Side-chain replacements in a nanobody against a Pseudomonas monooxygenase

The target was an antibiotic biosynthesis monooxygenase from Pseudomonas, or possibly one domain of it. Its binding site lay across helices and adjoining loops, with a mixture of hydrophobic, polar and charged side chains. The binder was a nanobody of 121 residues, numbered here sequentially rather than by an antibody scheme. All structures and binding outcomes were computed, and experiments might show otherwise.

Target sequence: MIIPSAYCSTDADQPETPTHFALLIDIEVAPAQQPDIAERLGRYLEQLRELFHQAPGYLGAELRASEDGRHLLGCVHWRSREDWETTWDCGATRSELFSDSLLRLGARSIHFDSFLVAERLA

Starting nanobody: QVQLQESGGGLVQAGGSLRLSCAASRSLDDSFMTNWYRQPPGMQRELVATIRGKGTTNYADSVKGRFTISRDRARNTVYLQMNSLKPEDTGVYYCNAIYFDPDELALITYWGQGTQVTVSS

At the outset, CDR3 supplied most of the interface. Its Phe100, Leu105 and Leu107 gathered around target Tyr44, while its Asp103 and Glu104 paired with target arginines.

Following Asp103Ser+Glu104Gln, the binder was predicted to bind less tightly than the parent sequence. Binder Asp103 and Glu104 had formed salt bridges with target Arg104 and Arg40, respectively, whereas the neutral replacements only grazed them. Lost charge pairing probably explained the decline, although neither position was tested alone. The design was discarded.

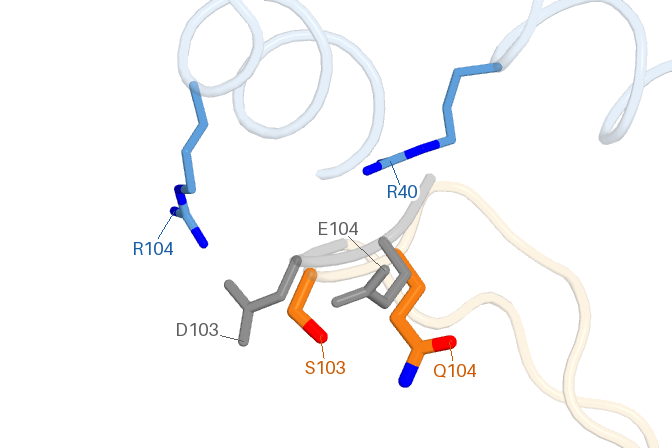
Asp103Ser+Glu104Gln beside target Arg40 and Arg104, with old side chains in gray, new ones in orange and target residues in blue. Each close-up shows one of several predicted models, with close polar atoms joined by dashes; some don't hold up in repeat predictions, and the text doesn't count them.

The Phe100His+Leu107Lys variant, set against the parent sequence, was a far weaker predicted binder and was dropped. Binder Phe100 had rested against target Tyr44, Leu97 and Phe98, and binder Leu107 against target Tyr44 and Gln47. The variant could not be placed reliably, so its contacts were unknown, but polar and charged groups plausibly suited this largely hydrophobic surface poorly.

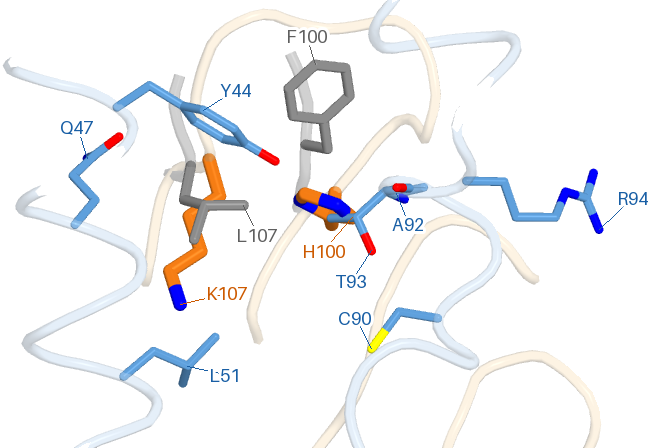
Phe100His+Leu107Lys laid onto the earlier design's pose, near target Tyr44, Gln47, Leu51 and Arg94.

The next design carried Phe32Ile and was computed to bind more strongly than the parent sequence. In CDR1, Phe32 had made no steady contact, whereas isoleucine lay against target Trp88. The backbones of binder Asp29 and Asp30 also gained hydrogen bonds to target Arg94, suggesting that the smaller, branched side chain let the loop settle closer. The replacement was carried forward.

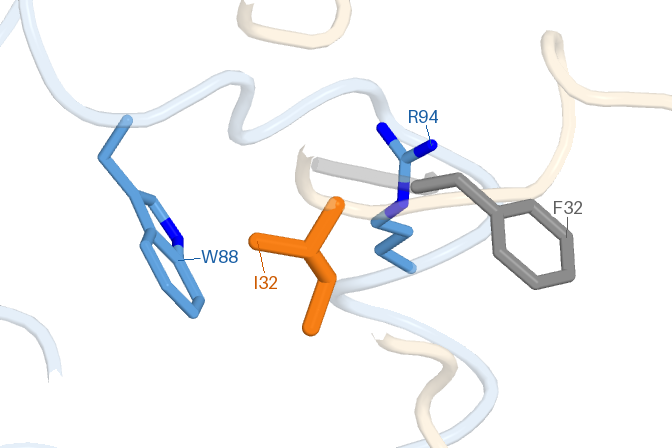
Phe32Ile near target Trp88 and Arg94, with the old binder laid onto the new pose.

When Phe100Tyr+Leu107Asn was introduced, predicted binding weakened, and the parent sequence stood. Binder Tyr100 preserved the ring's packing and added a hydrogen bond to target Ser101. Binder Asn107 kept the backbone hydrogen bond to target Gln47 and the contact with target Leu51, but no longer packed against target Tyr44 or Gln47. That loss may have outweighed the new bond.

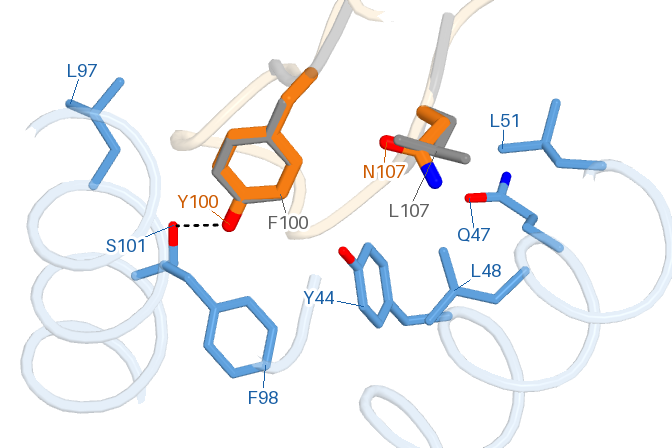
Phe100Tyr+Leu107Asn with target Tyr44, Gln47, Leu51, Phe98 and Ser101.

Thr56Lys was predicted to be neutral for binding and was not adopted. In CDR2, threonine had both touched target Thr86 and hydrogen-bonded to its backbone. Lysine retained only the packing, which suggested that this bond contributed little.

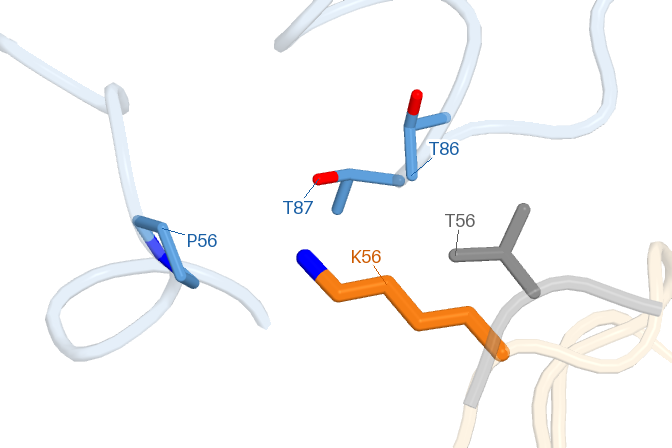
Thr56Lys beside target Pro56, Thr86 and Thr87.

With Leu107Val, the modelled complex seemed about as tightly bound, and leucine was retained. Valine reproduced the packing against target Tyr44, Gln47 and Leu51, along with the backbone hydrogen bond to Gln47. This CDR3 position apparently tolerated a shorter side chain that remained hydrophobic.

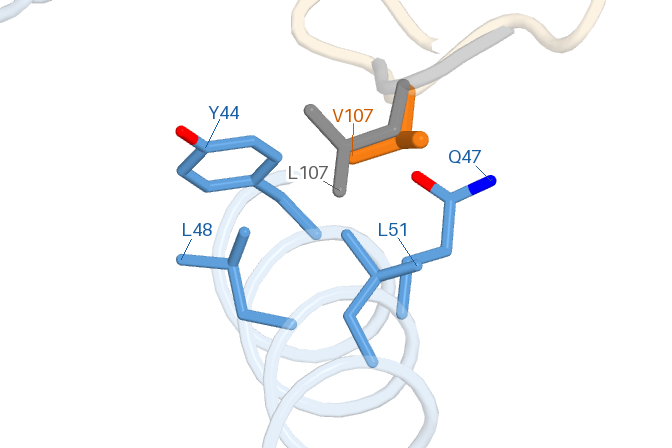
Leu107Val among target Tyr44, Gln47, Leu48 and Leu51.

Following Lys54Met+Phe100Arg, the binder was expected to bind far less tightly, and neither replacement was kept. Binder Met54 lost lysine's contacts with target Glu85 but stayed against target Asp89. Binder Arg100 lay against target Arg94 and Leu97, giving up target Tyr44 and Phe98, and binder Ile32 lost its hold on target Trp88. Exchanging a ring for a charge in an aromatic patch was a likely cause, though it was not isolated.

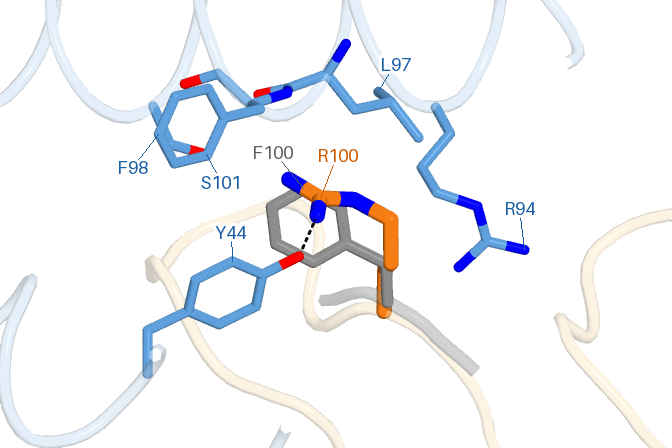
Phe100Arg with target Tyr44, Arg94, Leu97, Phe98 and Ser101.

The Lys54Gly+Leu105Phe variant was a stronger predicted binder than the parent sequence and took its place. Binder Phe105 kept leucine's contacts with target Arg40, Leu41, Phe98 and Leu105 and also reached target Leu102. Binder Gly54 traded lysine's contacts with target Glu85 and Asp89 for a backbone-to-backbone hydrogen bond with target Thr87. A better-filled pocket, a closer approach of CDR2, or both could have accounted for the gain.

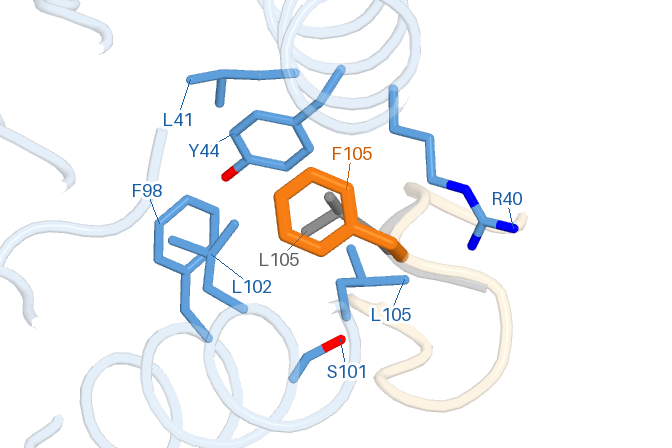
Binder Leu105Phe among target Arg40, Leu41, Phe98, Leu102 and Leu105.

A design with Ser31Ala+Thr56Leu was computed to bind more strongly and became the parent sequence. Binder Ser31 had lacked a steady contact, whereas Ala31 hydrogen-bonded through its backbone to target Arg94. Binder Leu56 packed against target Pro56 and Thr86, and its main chain bonded to that of Thr86, threonine's former partner. Added nonpolar contact and better-seated loops may both have helped.

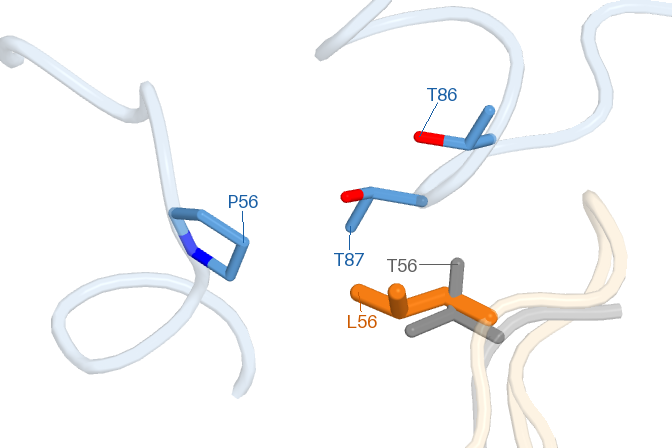
Thr56Leu beside target Pro56, Thr86 and Thr87.

When Gly54Glu+Phe105Leu was introduced, modelled binding weakened, and the design was set aside. Where glycine had lightly touched the target, binder Glu54 put a negative charge near target Asp89, and neighbouring binder Gly55 lost its backbone bond to target Thr86. Binder Leu105 gained target Tyr44 but lost target Ser101 and Leu102. Repulsion and poorer filling of the pocket were both plausible causes.

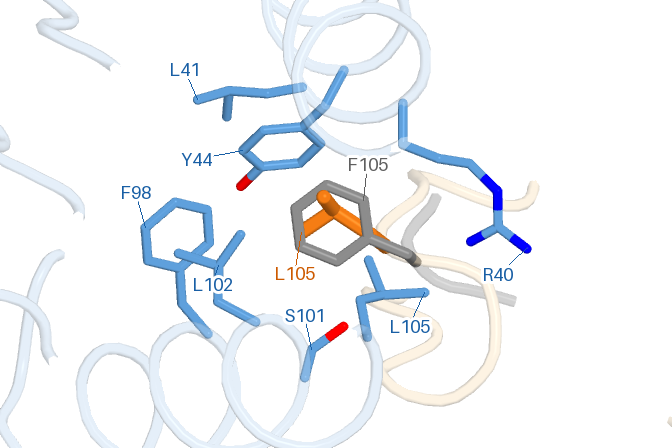
Phe105Leu with target Arg40, Tyr44, Phe98, Ser101 and Leu102.

Arg52Phe+Ala106Ser was predicted to be neutral relative to the parent sequence, which remained unchanged. Binder Phe52 gave up arginine's hydrogen bond to the backbone of target Leu51, kept the contact with target Thr87 and added packing against target Phe52 and Ala55. Binder Ser106, like alanine, only brushed target Gln47. The gains and losses may have cancelled.

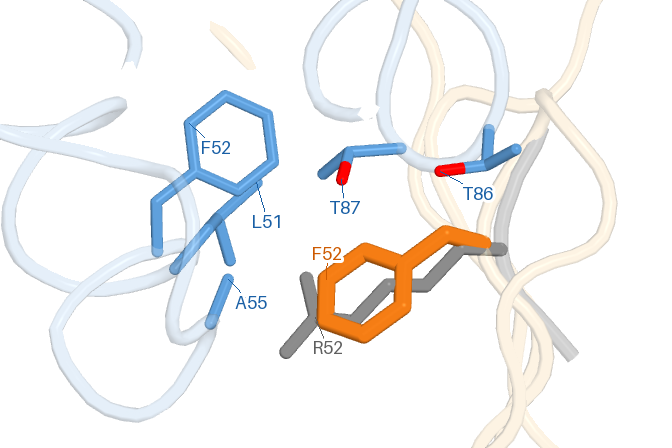
Binder Arg52Phe facing target Leu51, Phe52, Ala55 and Thr87.

With Asp103Glu+Phe105Leu, the computed complex seemed more loosely bound, so neither replacement was retained. Despite its unchanged charge, binder Glu103 lost the salt bridge to target Arg104, suggesting that side-chain length mattered. Binder Leu105 touched target Arg40, Tyr44 and Phe98 but lost target Leu41, Ser101, Leu102 and Leu105. Either change could have been responsible.

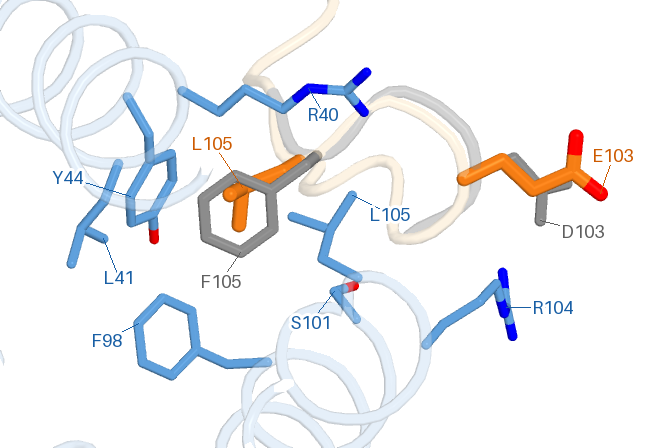
Asp103Glu+Phe105Leu near target Arg40, Leu41, Tyr44, Phe98 and Arg104.

Following Asp30Gln+Met33Leu+Arg52Phe, the binder was predicted to bind more tightly, and all three replacements were carried forward. Binder Phe52 again met target Phe52, Ala55 and Thr87. Binder Leu33 lay against target Leu51 as methionine had, and binder Gln30 remained as peripheral as aspartate. Because the same aromatic packing had appeared in a neutral design, the contacts did not fully explain this gain.

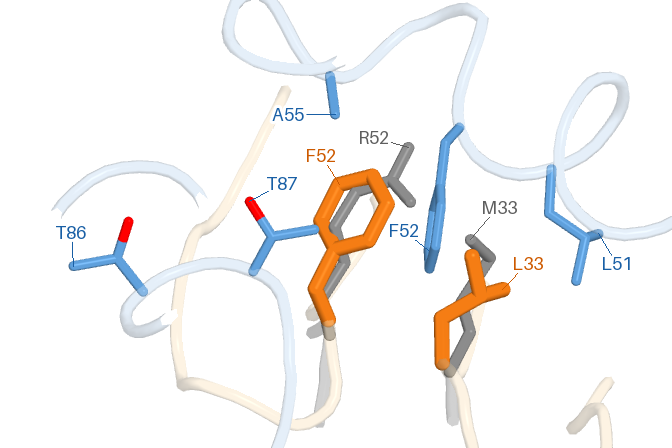
Binder Met33Leu+Arg52Phe with target Leu51, Phe52, Ala55 and Thr87.

The Phe52Leu+Gly55Ala variant, set against the parent sequence, was a weaker predicted binder and was dropped. Binder Leu52 kept target Thr87 but no longer reached target Phe52 or Ala55. Binder positions 55 and 56 lost their backbone bonds to target Thr86, as did binder Gly53 to target Thr87. The added methyl group may have disturbed this close backbone pairing, although its effect could not be separated from removal of the ring.

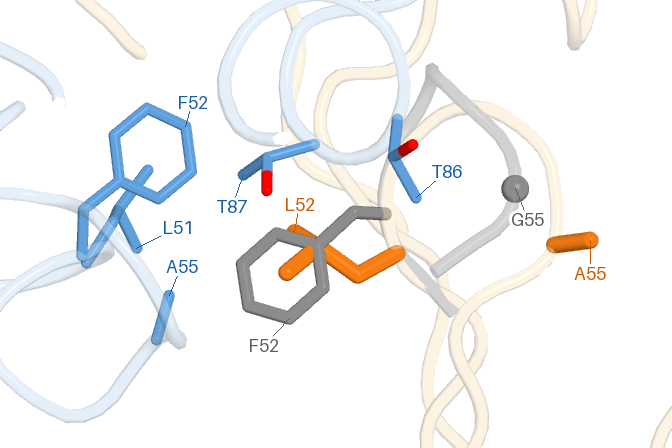
Binder Phe52Leu+Gly55Ala beside target Phe52, Ala55, Thr86 and Thr87.

A design carrying Leu33Asp+Gly54Leu+Phe105Trp was computed to bind far more weakly and was discarded. No dependable bound arrangement emerged, so only the old contacts offered clues. Aspartate would have brought a charge against target Leu51, leucine might have obstructed the backbone approach to target Thr87, and tryptophan might have overfilled the pocket beside target Phe98.

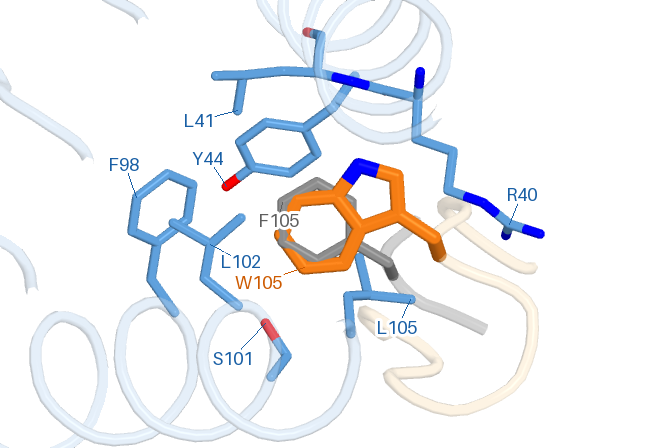
Phe105Trp with target Arg40, Leu41, Tyr44, Phe98 and Leu102.

When Phe105Ala was introduced, predicted binding weakened, and phenylalanine was retained. The ring had packed against target Arg40, Leu41, Phe98, Ser101, Leu102 and Leu105, whereas alanine scarcely reached the pocket walls. This single replacement supported the inference that hydrophobic bulk was valuable here.

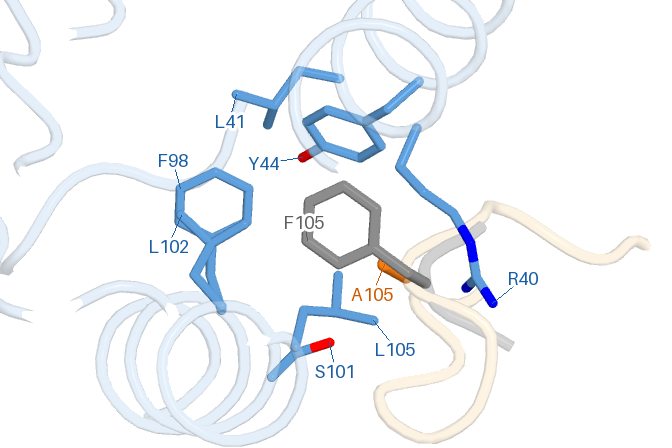
Binder Phe105Ala among target Arg40, Leu41, Phe98, Ser101, Leu102 and Leu105.

The best design overall combined Asp30Gln+Ser31Ala+Phe32Ile+Met33Leu+Arg52Phe+Lys54Gly+Thr56Leu+Leu105Phe. It was predicted to bind far better than the starting nanobody, and its interface was modelled with confidence.

Final nanobody: QVQLQESGGGLVQAGGSLRLSCAASRSLDQAILTNWYRQPPGMQRELVATIFGGGLTNYADSVKGRFTISRDRARNTVYLQMNSLKPEDTGVYYCNAIYFDPDEFALITYWGQGTQVTVSS

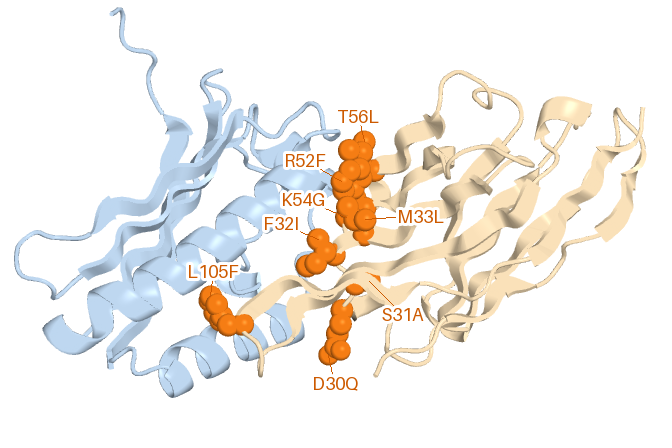
The whole final complex, with the target in pale blue, the binder in pale orange and side chains that differ from the start as orange spheres.

Taken together, the predictions favored a hydrophobic CDR3 against the target's helices, with phenylalanine at binder positions 100 and 105, leucine or valine at 107, and aspartate at 103 to pair with target Arg104. In CDR1 they favored isoleucine at 32 against target Trp88 and a nonpolar residue at 33 against target Leu51. In CDR2 the favored combination was phenylalanine at 52, leucine at 56, and glycines between them whose backbones paired with target Thr86 and Thr87. Designs fared worse in the predictions when they put polar or charged residues at binder positions 33, 100 or 107, replaced the glycines at 54 or 55, lost the CDR3 salt bridges, or carried a side chain smaller or larger than phenylalanine at 105. Most of these preferences were inferred from combined replacements, and the most direct support was for binder Ile32, for Phe105 over alanine, and for the tolerance of valine at 107.